User: What is the target?

Reply: It is a periplasmic thioredoxin of cytochrome c-type biogenesis from Psychromonas. The site centers on two helical stretches, where a 91-residue minibinder rests its strands.

User: Here is the target: MIKQTNLEQLQKSLSENETCVVNLTADWCSDCTDQSLNLETFSEKLSDKNINVYTLSMQKEKKVYLSPEHQSFTESVGGHGFPRTVLIINGKVIDAENVEIISATQLDELAQKFLQQL

And the starting binder: NRIKEVKIKIAKELGAKKYVGIYSPKVANLFLRAKASLEEIKKVAEKALKEYGVKADVTVTPGDDDWVNILFIPKGDEKFGEPEIFSYNEN

How do I judge edits?

Reply: Compare each mutant with the template, the best design so far. All structures and binding effects here come from computation, not measurement.

User: Binder I22 lies against target Q11, S72 and F73. Would I22V strengthen binding?

Reply: Yes, it is predicted to. Valine keeps S72 and F73 but releases Q11, perhaps fitting this tight spot more comfortably. This mutant becomes the template.

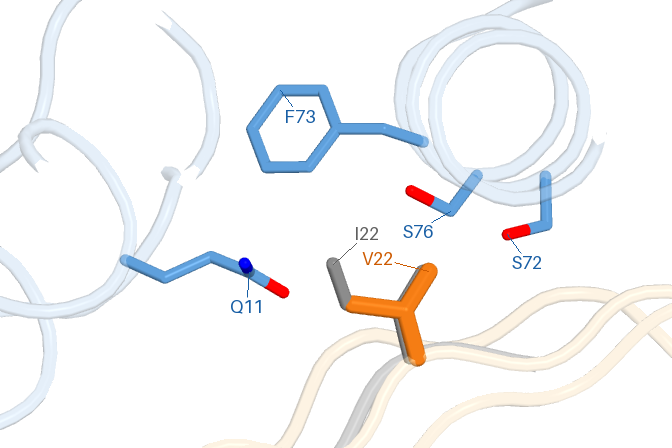
I22V with target Q11, S72, F73 and S76; close-ups show old side chains gray, new ones orange and target residues blue. The close-ups each come from a single predicted structure, whose polar contacts are dashed; the text follows the consensus of the predictions, so the two can differ.

User: Binder E5, in the first helix, has no steady target contact. What does E5N do?

Reply: Nothing notable; predicted binding holds steady. Asparagine finds no lasting partner either, so the template stays.

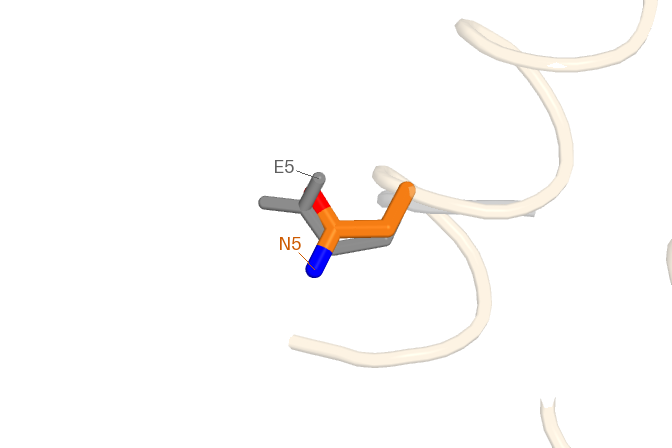
E5N, with no target residue close enough to draw.

User: Binder L71 rests on target P68 and E69. Does L71Y weaken or strengthen binding?

Reply: It weakens it sharply in the prediction, leaving no reliable pose. The ring may be too bulky here.

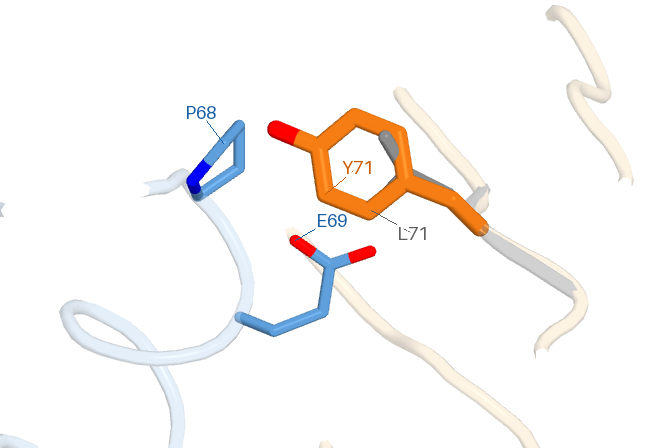
L71Y overlaid on the template's pose, with target P68 and E69.

User: Binder N29 hydrogen-bonds to target Q11 and touches E69. D64 bonds through its backbone to target E8, sits near that like charge, and salt-bridges K12. Which way does N29W+D64S shift affinity?

Reply: Steeply downward, in the model, and the placement becomes uncertain. Tryptophan may disrupt a small polar site, but neither edit is isolated.

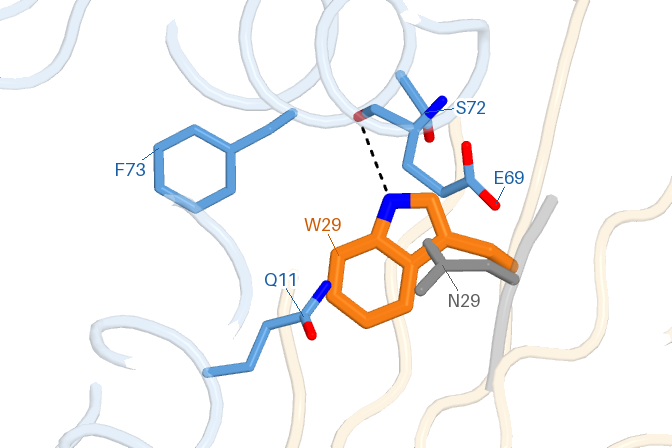
N29W with target Q11, E69, S72 and F73.

User: Binder V20 contacts target Q11, L14 and S15, while I73 grazes P68. Does V20Y+I73V make the association less stable?

Reply: Yes, much less stable, as computed, with no trustworthy pose. Tyrosine could crowd the helix, or trimming I73 could matter.

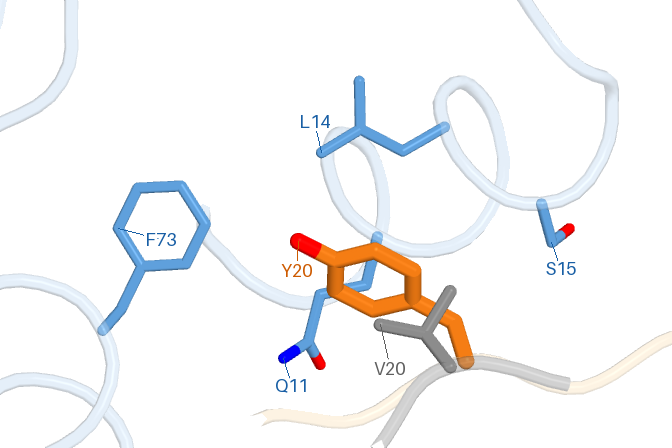
V20Y with target Q11, L14, S15 and F73.

User: Would L71I, replacing the leucine against target P68 and E69, bind better or worse?

Reply: Far worse, the prediction says, with no dependable docking. Isoleucine matches leucine in size but branches nearer the backbone, so shape probably matters too.

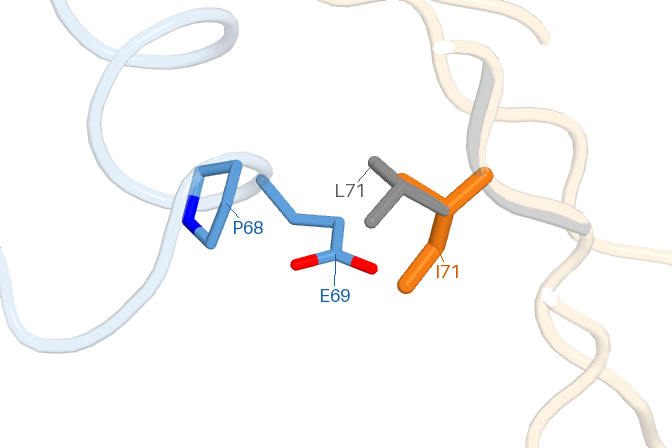
L71I overlaid on the template's pose, with target P68 and E69.

User: Binder I73 only brushes target P68. Would I73A strengthen binding?

Reply: No, predicted binding weakens greatly, and no clear pose emerges. So faint a contact doesn't explain that; I73 may support neighboring binder side chains.

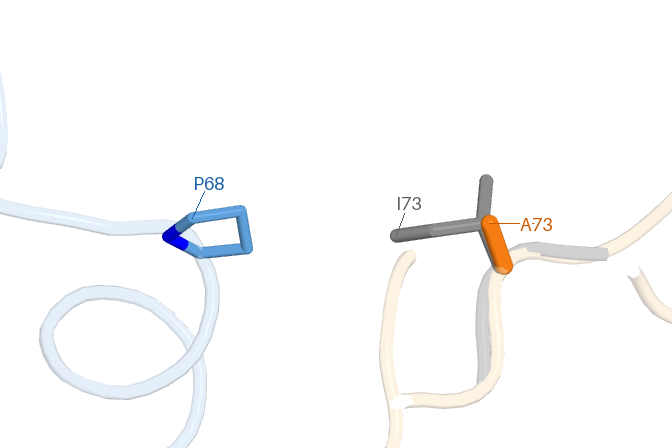
I73A overlaid on the template's pose, with target P68.

User: Binder F31 covers target E8, Q11 and K12, and I73 skims P68. What does F31I+I73M do?

Reply: It severely weakens modelled binding and leaves the pose unresolved. A flat ring may suit those long side chains, though I73M could be responsible instead.

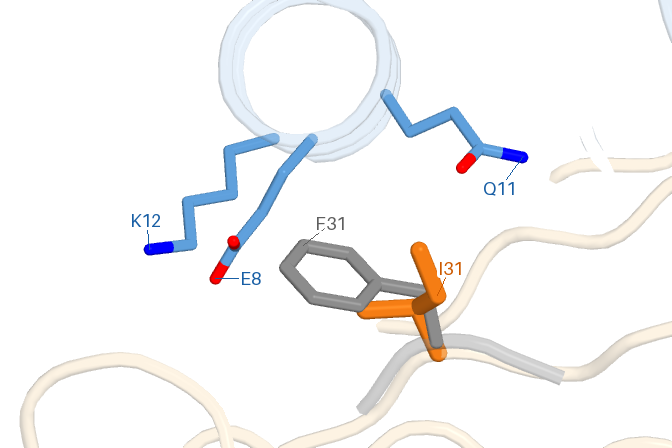
F31I with target E8, Q11 and K12.

User: Binder V20 meets target Q11, L14 and S15; E84 hardly reaches S76. Does V20T+E84K weaken or strengthen binding?

Reply: It is expected to weaken it greatly. K84 gains a backbone hydrogen bond to target S76, but T20 loses L14, and binder N29 loses its bond to Q11. A hydroxyl may suit leucine poorly, although the edits aren't separated.

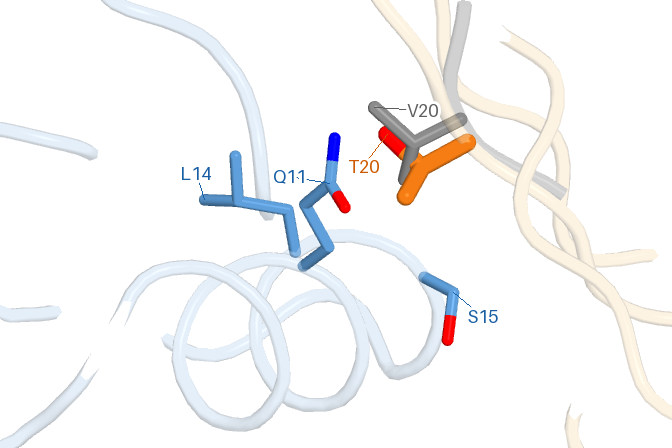
V20T with target Q11, L14 and S15.

User: Binder Y23 grazes target S76. Which way does Y23W shift affinity?

Reply: Downward; predicted affinity drops. Tryptophan merely brushes S72 and S76, and binder N69 now leans on target E69. These contacts don't explain the loss.

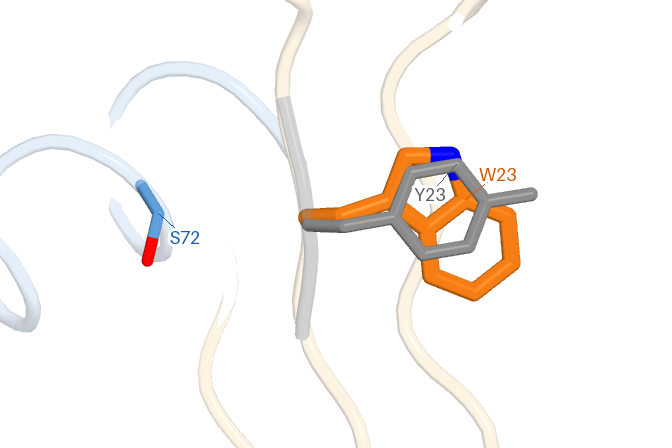
Y23W with target S72.

User: Binder D64 has its backbone bond to target E8, their like charges close, and its K12 salt bridge. W67 lies on K12. Does D64S+W67F make the association less stable?

Reply: No, the computed association becomes more stable, making this the template. S64 keeps the backbone bond and adds hydrogen bonds to E8 and K12, while F67 still covers K12. Binder D65 now salt-bridges K12, S87 bonds to target G91's backbone, and K18 reaches S15, though V20 leaves Q11. Relieving repulsion with E8 plausibly helps, but the pair shares the credit.

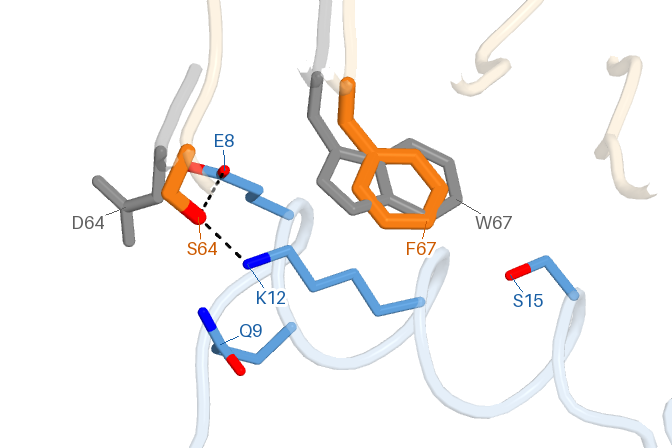
D64S+W67F with target E8, Q9, K12 and S15.

User: Binder E84 and Y88 lightly brush target S76 and S15, respectively. Would E84L+Y88F bind better or worse?

Reply: Much worse, by prediction, with no convincing pose. Both edits remove polar groups, but those marginal contacts offer no explanation.

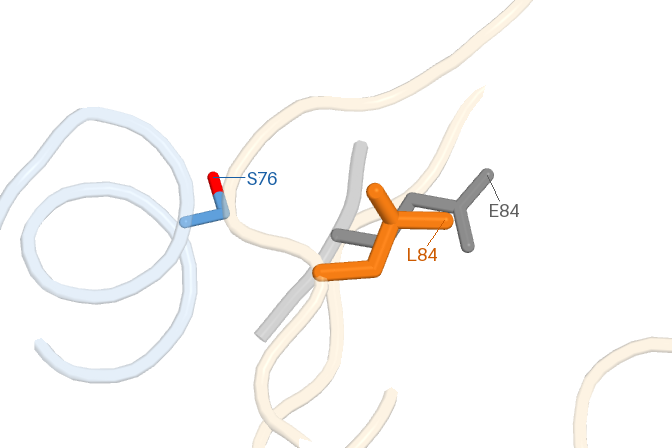
E84L overlaid on the template's pose, with target S76.

User: Binder F31 spans target E8, Q11 and K12, and E84 skims S76. Would F31Y+E84Q strengthen binding?

Reply: No, modelled binding weakens drastically and the docking is uncertain. The added hydroxyl may not fit, but every mutant changing E84 has also fared badly, so the cause is ambiguous.

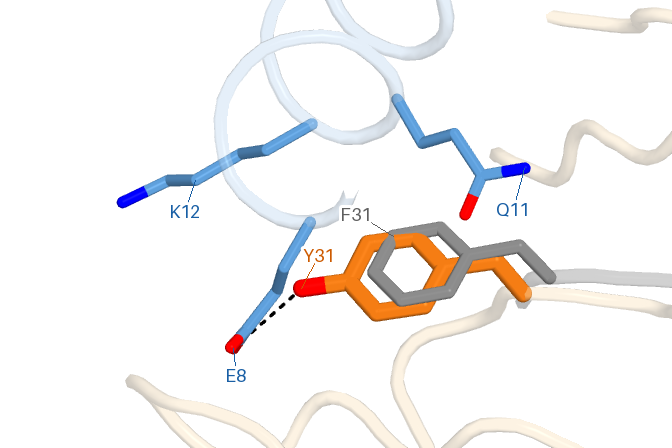
F31Y with target E8, Q11 and K12.

User: Binder G63 hardly meets target E8. What does G63K do?

Reply: It weakens predicted binding. Lysine lies against E8 without forming a salt bridge; perhaps the backbone needs glycine's flexibility.

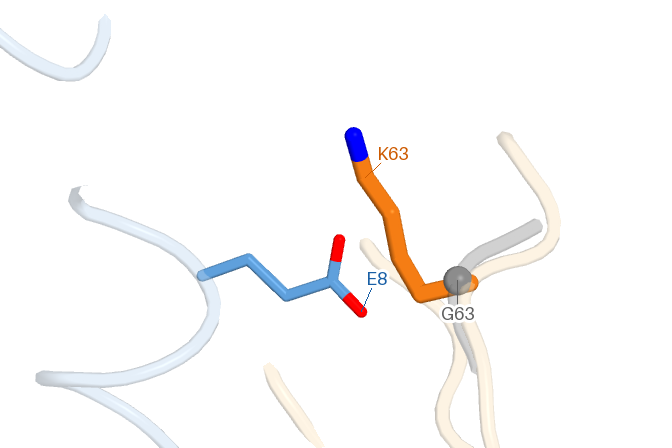
G63K with target E8.

User: Binder V6, in the first helix, has no steady target contact. K18 touches target S15 and E16, salt-bridging the latter. Does V6A+K18S weaken or strengthen binding?

Reply: It strengthens it in the model, and becomes the template. A6 has no steady partner, S18 keeps only S15, and binder S64 loses its bond to target K12. The contacts don't explain the gain, but the E16 salt bridge appears dispensable.

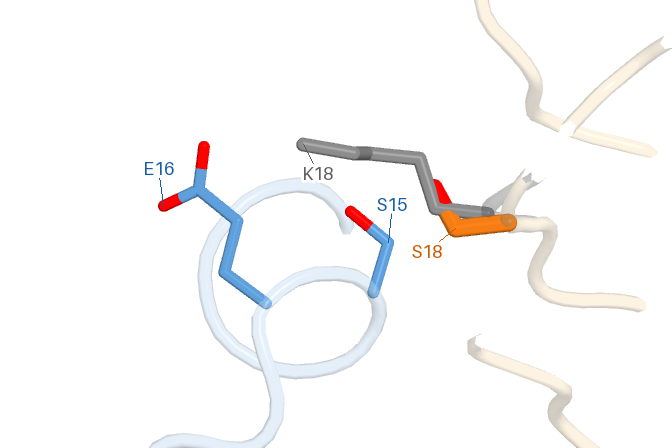
K18S with target S15 and E16.

User: On this template, binder G63 still grazes target E8. Which way does G63K shift affinity?

Reply: Downward again, as computed. Lysine rests on E8 and binder S64 regains its bond to target K12, yet these apparently don't offset losing glycine.

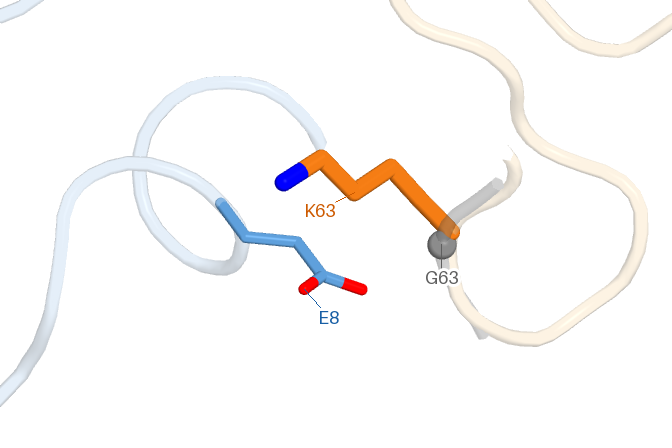
G63K with target E8.

User: Binder S64 bonds to target E8 through backbone and side chain, and L71 rests on E69. Does S64P+L71A make the association less stable?

Reply: Yes, far less stable in the prediction. P64 merely touches E8, having neither an amide hydrogen nor a hydroxyl to donate, and A71 scarcely reaches E69. Either loss could be responsible.

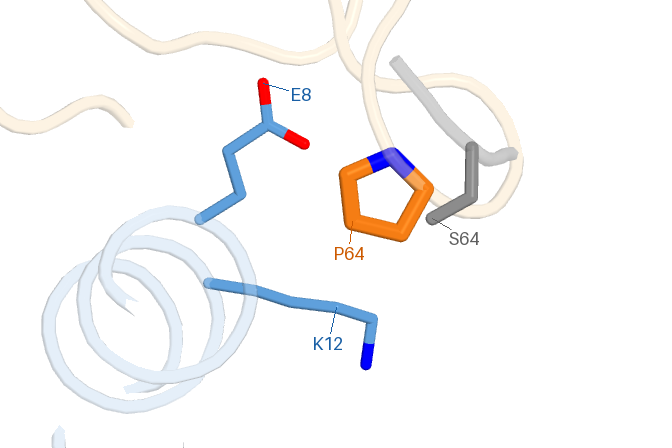
S64P with target E8 and K12.

User: Which design is best overall?

Reply: The one carrying V6A+K18S+I22V+D64S+W67F, predicted to bind far better than the start, with a confidently modelled interface.

Its sequence is: NRIKEAKIKIAKELGAKSYVGVYSPKVANLFLRAKASLEEIKKVAEKALKEYGVKADVTVTPGSDDFVNILFIPKGDEKFGEPEIFSYNEN

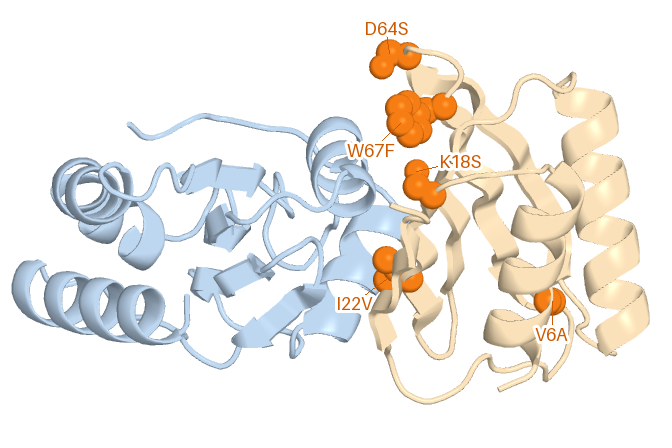
The final complex, target pale blue and binder pale orange, with side chains changed from the start as orange spheres.

User: What does this target want from a binder?

Reply: The predictions favor compact nonpolar side chains against its helices: binder V20 on target L14 and S15, V22 on S72 and F73, and L71 on E69. V27 and I85 extend that packing, though neither is varied. Phenylalanines at binder 31 and 67 cover the stretch from target E8 to K12.

Polar partners complete the modelled interface: binder S64 with target E8, N29 with Q11, D65 with K12, N69 with E69, S24 with E75, S87 with G91 and K92, and N89 with S15. A small serine suffices at binder 18.

The predictions disfavor replacing binder L71, shrinking I73 to alanine, enlarging Y23 to tryptophan, or putting lysine at 63. Paired edits also suggest, less firmly, avoiding bulk at 20 and 29, threonine at 20, proline at 64, and changes to F31, E84 or Y88.